# A minibinder against an archaeal archease

The starting design is a 64-residue minibinder that rests its second and third helices, and the loop between them, against an archease domain-containing protein from Archaea. All structures and binding effects described here are computed, not measured.

Target sequence: MFETFEHKADVGVRGKGNTIESAFEECAKAMISVMVDINSIEPKKSHVIKIKSTDESTLLINFLNELLFLKDKKKMIYSKFRVNIEENMNEDDLKEFNLKATCFGEKIDLKKHEFLVDVKAATYSQLKVKQENKTFVAQCIVDV

Starting binder sequence: MILNLEGLTEEELFELAKELFEKAESEETFYYLYYYFQRYAMKNGYSFAYYFYDLQIIYEKKRQ

Backbone model:
């Protein structure tokens, strides 16, 4: 016996803004919106993420995956973000991008927050962080 | 390649990650290793985000 069966298609998430920081903020909102109505999440508790990467593209993935960690293991879901990114050179003459994100949200309440789709990971597929004209774009495929 | 990460402590996971990221010869291998280690860390309650930069530096320095 042989057969085929339906497989879920992954989802693209994209943020755009006039700064790289706002593009990251919008990309995070896009990912949250895949899972739950973002308007159902009250921005009443804050959490600060501080992460590093050698480039802006991998910085995005690291940020998005940390949000998923907080969702899965700390049961926190966020709907508003204030991102700051600073570029430095480290002692090995490699770039160091430092992201600080203040994330606003609340503890997950399944009676209030209706999760439609679970996002398992942000991936490197179609990963892009760049400026197109005067607009910054941050995007990738998330695994559902 | 099939990675078996079951039973590793957080410290053992990080030490193995350092070894494998140092040996990675392409971006494709780097991204593959990141995906598996990040997923495993999440499954076991560790935030991989705080180890990532150190692993990137290990990968980048061997390419000099």
């Amino acid at each position: 016996m042989f057969e085929t069966f339906e497989h879920k298609a992954d989802v693209g998430v994209r943020g755009k803004g006039n700064t790289i920081e706002s593009a990251f903020e919008e990309c995070a909102k896009a990912m949250i919106s895949v899972m739950v109505d973002i308007n159902s999440i009250e921005p009443k508790k804050s959490h600060v993420i501080k992460i590093k990467s050698t480039d802006e593209s991998t910085l995005l993935i690291n940020f998005l995956n940390e949000l998923l960690f907080l969702k899965d293991k700390k049961k926190m879901i966020y709907s508003k973000f204030r991102v700051n990114i600073e570029e430095n050179m480290n002692e090995d003459d490699l770039k160091e991008f430092n992201l600080k994100a203040t994330c606003f949200g609340e503890k997950i309440d399944l009676k209030k927050h209706e999760f439609l789709v679970d996002v398992k990971a942000a991936t490197y597929s179609q990963l892009k962080v760049k400026q197109e004209n005067k607009t910054f774009v941050a995007q990738c495929i998330v695994d559902v | 390649m099939i990675l078996n990460l079951e039973g590793l402590t957080e410290e053992e996971l990080f030490e193995l990650a350092k070894e494998l990221f140092e040996k990675a010869e392409s971006e494709e291998t780097f991204y593959y290793l990141y995906y598996y280690f990040q997923r495993y860390a999440m499954k076991n309650g560790y935030s991989f985000a705080y180890y990532f930069y150190d692993l990137q530096i290990i990968y980048e320095k061997k390419r000099q």

The binder's helix 2 lays Tyr34, Gln38 and Met42 along a target helix bearing Ile61, Asn65, Leu68 and Phe69. Its helix 3 crosses the target's strand and loop from Ile51 to Thr54 and reaches target Asp92 and Leu94. Each design below is made from, and compared with, the best so far, called the parent.

## Helix 3 and its neighbours on helix 2

Problem 1. Evaluate how Y50F with F52W affects this binder.

Solution. It probably underperforms the parent by a wide margin. Tyr50 lies against target Ile51, whereas Phe50 meets target Glu66. Trp52 keeps Phe52's contacts with target Thr58 and Asn62 and adds hydrogen bonds to target Ser53 and Thr58. However, binder Ala49 loses its backbone hydrogen bond to target Asn62, suggesting that the pair unsettles the start of helix 3.

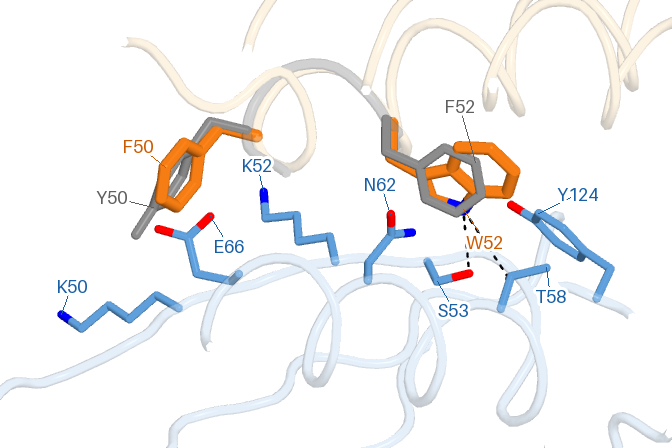
F52W and Y50F, with old side chains in gray and new ones in orange, near target Ser53, Thr58, Asn62 and Glu66 in blue. Dashes in these pictures mark polar contacts in a single prediction; the text follows the consensus of the predictions, so the two can differ.

Problem 2. Should Q38W with Y50E bind worse than the parent?

Solution. No, it should bind about the same, so the parent stays. Like Gln38, Trp38 rests on target Asn65, and its larger ring also reaches target Ala121. Glu50 gives up the tyrosine's contact with target Ile51, and binder Ala49 loses its contacts. A gain and a loss may cancel.

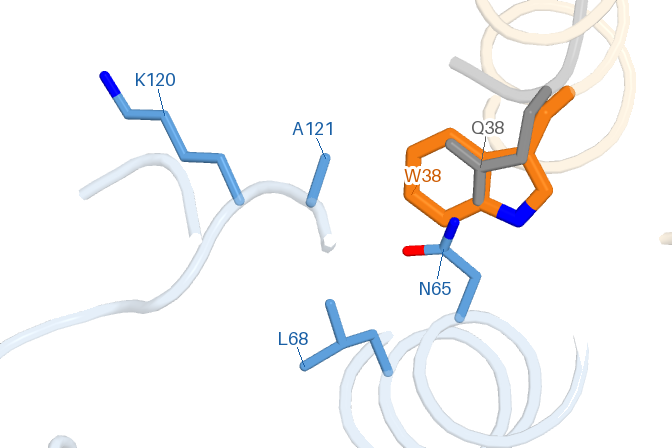
Q38W beside target Asn65, Leu68, Lys120 and Ala121.

Problem 3. Does Y53D with E60S improve binding?

Solution. No, predicted binding is far worse. In the parent, Tyr53 spreads over target Lys52, Ser53 and Thr54 and hydrogen bonds to target Asn90 and Glu96, while Glu60 touches target Leu94. The new design cannot be placed reliably. Plausibly, a short aspartate cannot replace the ring and is repelled by target Glu96, though Ser60 may contribute.

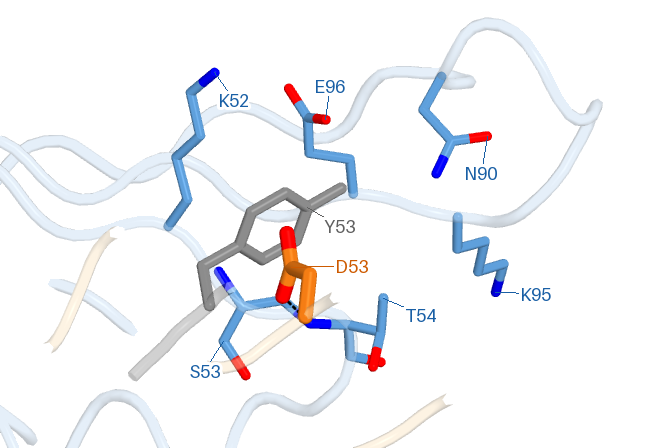
Y53D beside target Lys52, Ser53, Thr54, Asn90 and Glu96.

Problem 4. Would dropping R39E with Q56D mean missing a better binder?

Solution. No, binding is expected to decline sharply. The parent's Arg39 hydrogen bonds to the backbone of target Lys120, and its Gln56 to target Ser53, Thr54 and Thr58. No dependable arrangement emerges for the mutant. Both replacements are carboxylates, which cannot donate hydrogen bonds, so either could disrupt these links.

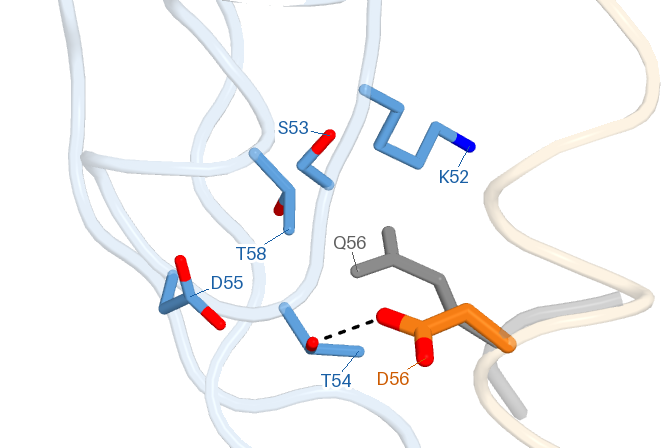
Q56D beside target Ser53, Thr54, Asp55 and Thr58.

Problem 5. How does Y34F with Q38Y compare with the parent in predicted affinity?

Solution. It is predicted to fall far short. Tyr34 sits against target Ile61 and hydrogen bonds to target Asn65. Phe34, lacking the hydroxyl, loses both and meets target Tyr124 instead. Tyr38 keeps the glutamine's contact with target Asn65. The missing hydroxyl is a likely cause, though it is not tested alone.

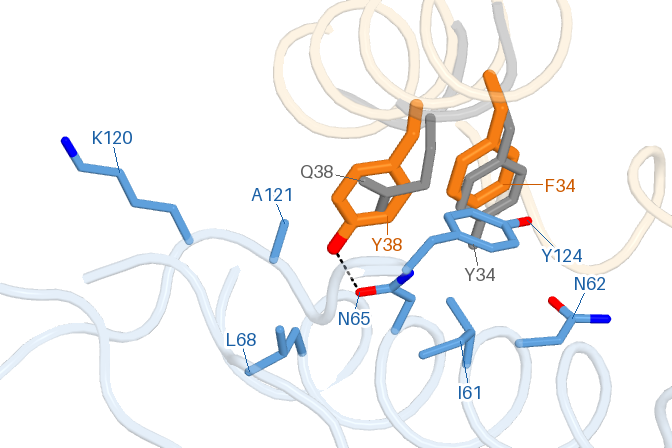
Q38Y and Y34F near target Ile61, Asn65 and Tyr124.

Problem 6. Evaluate M42F with Q56H against the parent.

Solution. It probably underperforms. Met42 covers target Leu68 and Phe69, while Phe42 contacts target Phe69, Asp72 and Lys73. His56 retains only target Thr54 from the glutamine's network, and binder Gln38 and Ala49 lose contacts too. Rigid rings may fit less well than the flexible chains they replace.

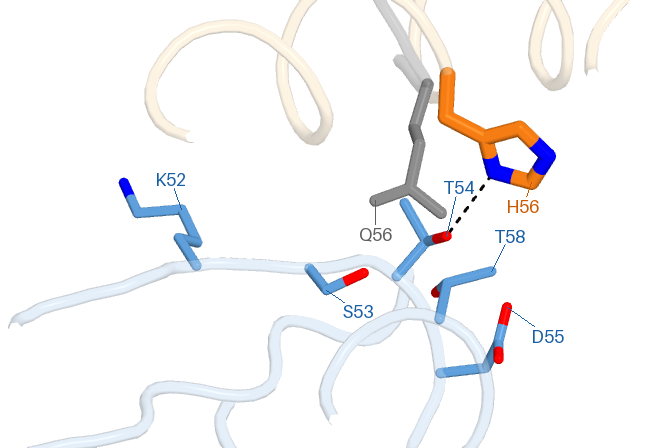
Q56H beside target Ser53, Thr54 and Thr58.

Problem 7. Should M42S with Y53Q bind worse than the parent?

Solution. Yes, it should bind far worse. The pair removes the methionine lying on target Leu68 and Phe69 and the ring covering target Lys52 to Thr54. Where the mutant sits is uncertain, but smaller polar side chains probably bury less of both patches.

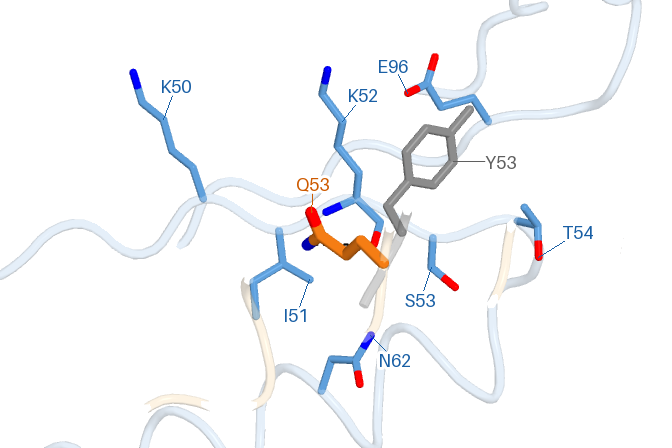
Y53Q beside target Lys52, Ser53, Thr54 and Glu96.

Problem 8. Does Q38R with S47T improve binding?

Solution. No, modelled binding is much worse. Originally, Gln38 touches target Asn65, while Ser47 hydrogen bonds to target Glu66 and lies against target Phe69. Without a trustworthy structure for the mutant, the cause is unclear. Arginine may be repelled by target Lys120, or threonine's extra methyl may crowd the binder's loop.

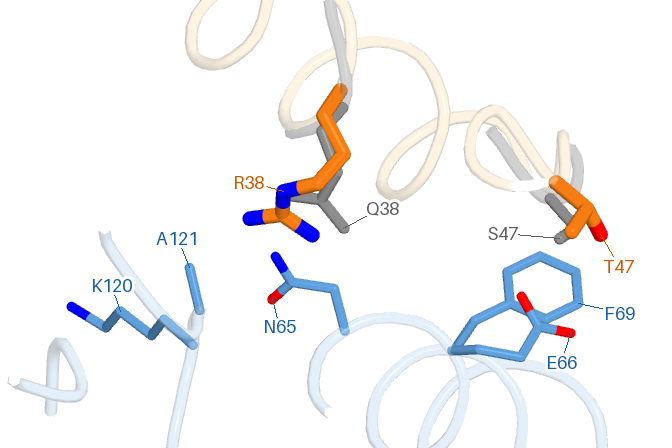
Q38R and S47T near target Asn65, Glu66, Phe69 and Lys120.

## Helix 3 near target Leu94

Problem 9. Would dropping Y53S with E60R mean missing a better binder?

Solution. No, predicted binding declines steeply. The mutations replace the tyrosine spanning target Lys52 to Thr54 and the glutamate on target Leu94, and the binder finds no convincing position. This echoes the earlier Tyr53 replacements and suggests that the ring matters, although each came with another mutation.

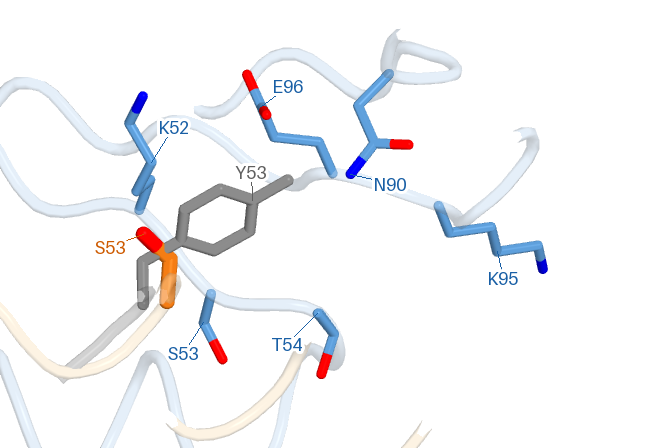
Y53S beside target Lys52, Ser53, Thr54, Asn90 and Glu96.

Problem 10. How does I57H with E60V compare with the parent in predicted affinity?

Solution. It is expected to fall far short. Both positions still touch target Leu94, and His57 adds a hydrogen bond to target Asp92. Binder Gln56 also gains one to target Asp55. These contacts do not explain the decline.

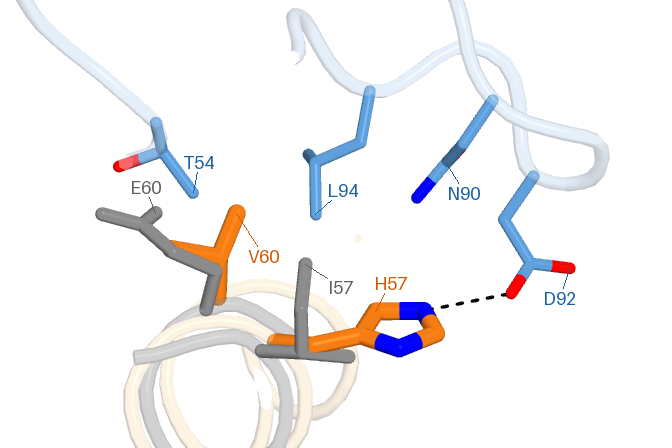
I57H and E60V near target Thr54, Asp92 and Leu94.

## Helix 2, from target Tyr124 to Asp72

Problem 11. Evaluate the effect of Y31R with Y34N.

Solution. The design probably underperforms the parent. Arg31 stays on target Tyr124, as Tyr31 does. Asn34 also engages that tyrosine, giving up target Ile61 and Asn65, and binder Ala49 loses its backbone hydrogen bond. Asparagine may be too short to do Tyr34's job.

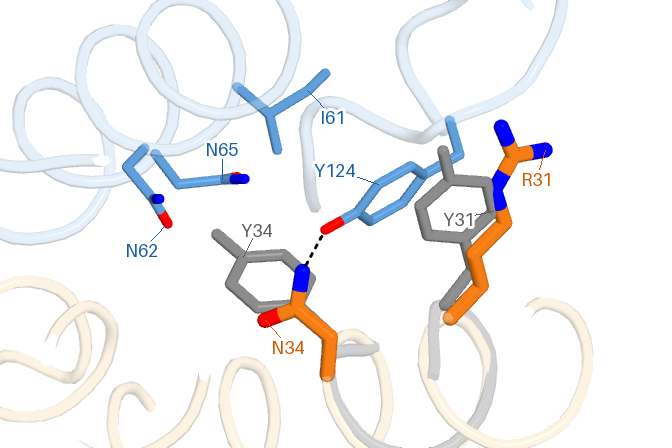
Y34N and Y31R near target Ile61, Asn62, Asn65 and Tyr124.

Problem 12. Should Q38W with M42K bind worse than the parent?

Solution. No, it should bind better, and it becomes the new parent. Trp38 extends the glutamine's contact with target Asn65 to target Leu68 and Ala121. Lys42 gives up the methionine's contact with target Leu68, keeps target Phe69, reaches target Lys73 and forms a salt bridge with target Asp72. The mutations may be complementary: tryptophan covers the vacated leucine, while lysine offers both a hydrocarbon stem for packing and a charged tip.

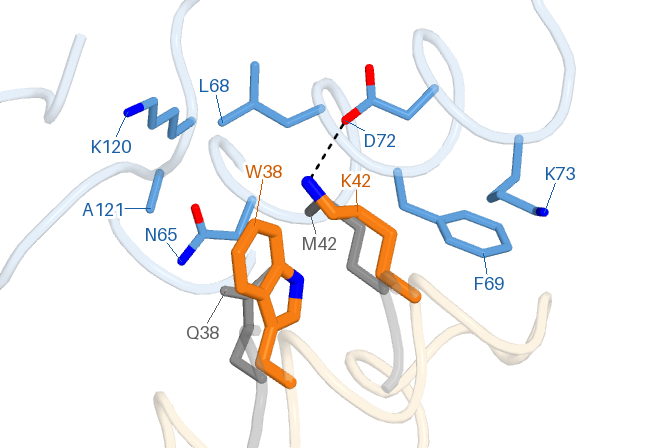
M42K and Q38W near target Asn65, Leu68, Phe69, Asp72 and Ala121.

Problem 13. Does Y34S with S47P improve binding?

Solution. No, computed binding is far worse. Ser34 touches target Tyr124 but misses target Ile61 and Asn65. Pro47 loses the serine's hydrogen bond to target Glu66 and its contact with target Phe69, and binder Ala49 lets go too. Proline has no hydroxyl and may also distort the loop. A new salt bridge from binder Arg39 to target Asp143 apparently cannot compensate.

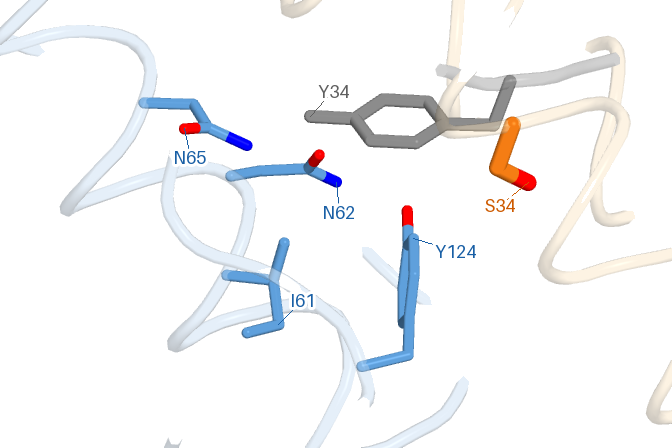
Y34S beside target Ile61, Asn62, Asn65 and Tyr124.

## Contacts across both helices

Problem 14. Would dropping Y31Q with E60K mean missing a better binder?

Solution. Yes, it is predicted to bind better, and both mutations join the parent. Gln31 preserves the tyrosine's contact with target Tyr124. In the outgoing parent, Glu60 hydrogen bonds to target Thr54. Lys60 loses that bond but lies against target Thr54 and Leu94, while binder Tyr50 gains contact with target Lys50 and Ile51. A positive charge may suit the acidic neighbourhood of target Asp92. Still, neither mutation is tested alone, and Arg60 did not rescue Y53S.

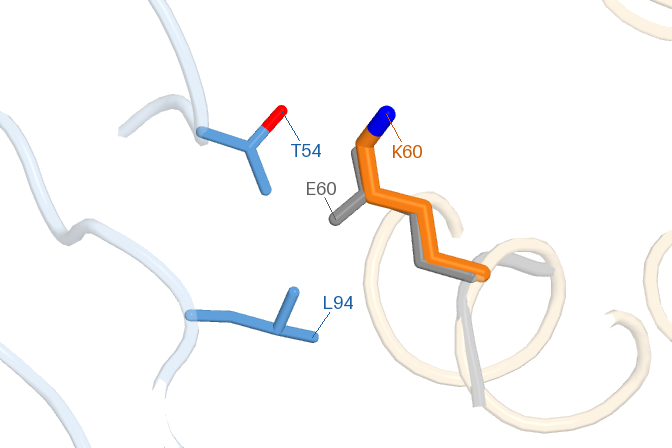
E60K beside target Thr54 and Leu94.

Problem 15. How does I2E with Q64R compare with the parent in predicted affinity?

Solution. It should match closely, and the mutations are not kept. Binder position 2 makes no lasting target contact in either form. Gln64 only grazes target Asp92 and Leu94, whereas Arg64 hydrogen bonds to the former's backbone and rests on the latter. Contacts at a flexible chain end may be worth little.

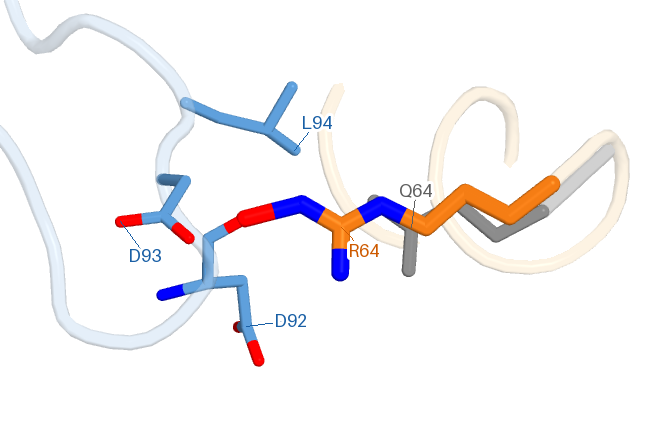
Q64R beside target Asp92, Asp93 and Leu94.

Problem 16. Evaluate Y34Q with I57V against the parent.

Solution. It probably underperforms. Val57 keeps the isoleucine's contact with target Leu94. Gln34 hydrogen bonds to target Asn62 and Tyr124 but loses the tyrosine's hold on target Ile61 and Asn65, and binder Ala49 loses its contacts. The new polar links seem a poor exchange, though the smaller valine may also cost something.

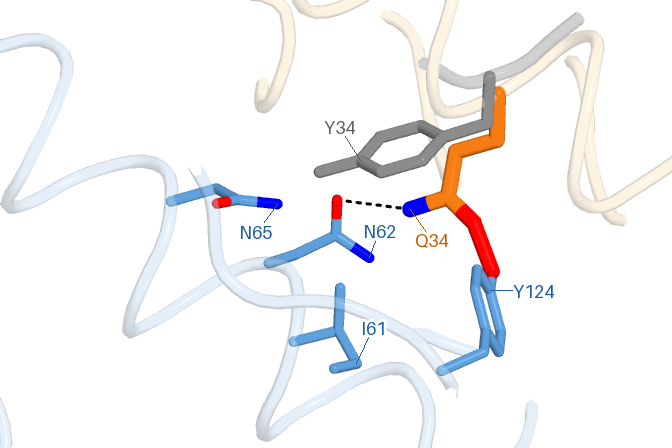
Y34Q beside target Ile61, Asn62, Asn65 and Tyr124.

Problem 17. Should Y34A with Q56A bind worse than the parent?

Solution. Yes, it should bind far worse. No reliable complex is predicted. Methyl groups presumably cannot reproduce Tyr34's reach to target Ile61 and Asn65, or Gln56's hydrogen bonds to target Ser53, Thr54 and Thr58.

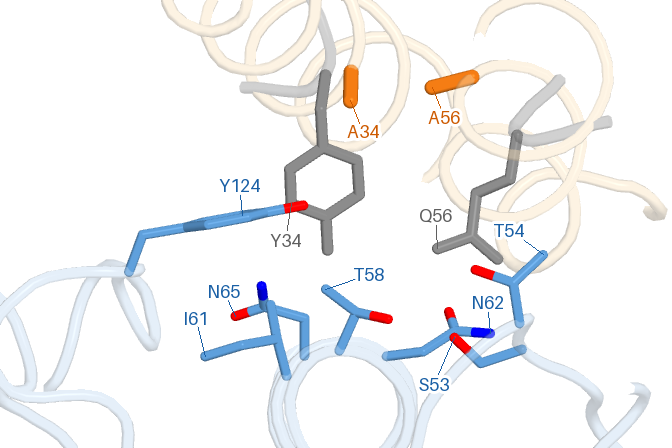
Q56A and Y34A, laid onto the earlier design's pose, near target Ser53, Thr54, Thr58, Ile61 and Asn65.

## The whole interface

The best design overall comes from Problem 14. It carries Y31Q, Q38W, M42K and E60K and is predicted to bind far better than the starting design, with a confidently modelled interface.

Final binder sequence: MILNLEGLTEEELFELAKELFEKAESEETFQYLYYYFWRYAKKNGYSFAYYFYDLQIIYKKKRQ

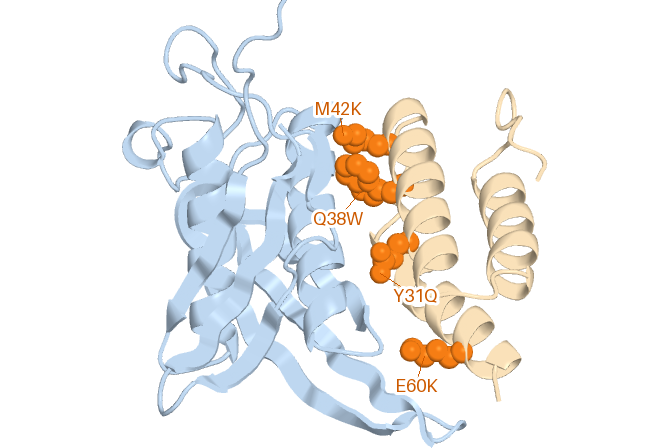
The final complex, with the target in pale blue, the binder in pale orange and side chains that differ from the start as orange spheres.

Because mutations come in pairs, preferences at single positions are inferences. The predictions favor keeping binder Tyr34, whose ring and hydroxyl suit target Ile61 and Asn65; binder Tyr53, a broad aromatic over target Lys52 to Thr54; and binder Gln56, a neutral donor and acceptor for target Ser53, Thr54 and Thr58. They also favor retaining the binder's small Ser47 beside target Glu66, and its Phe52 on target Thr58 and Asn62.

Around this core, the predictions favor a large aromatic, Trp38, over target Leu68 and Ala121, paired with a long, positive Lys42 that reaches target Asp72. They also favor polar Gln31 beside target Tyr124 together with Lys60 across target Thr54 and Leu94. They disfavor shrinking binder Tyr34 or Tyr53, removing Tyr34's hydroxyl, replacing Gln56, or putting threonine or proline at binder position 47. Extra hydrogen bonds alone are a poor guide, since several designs gain them and are still predicted to bind worse.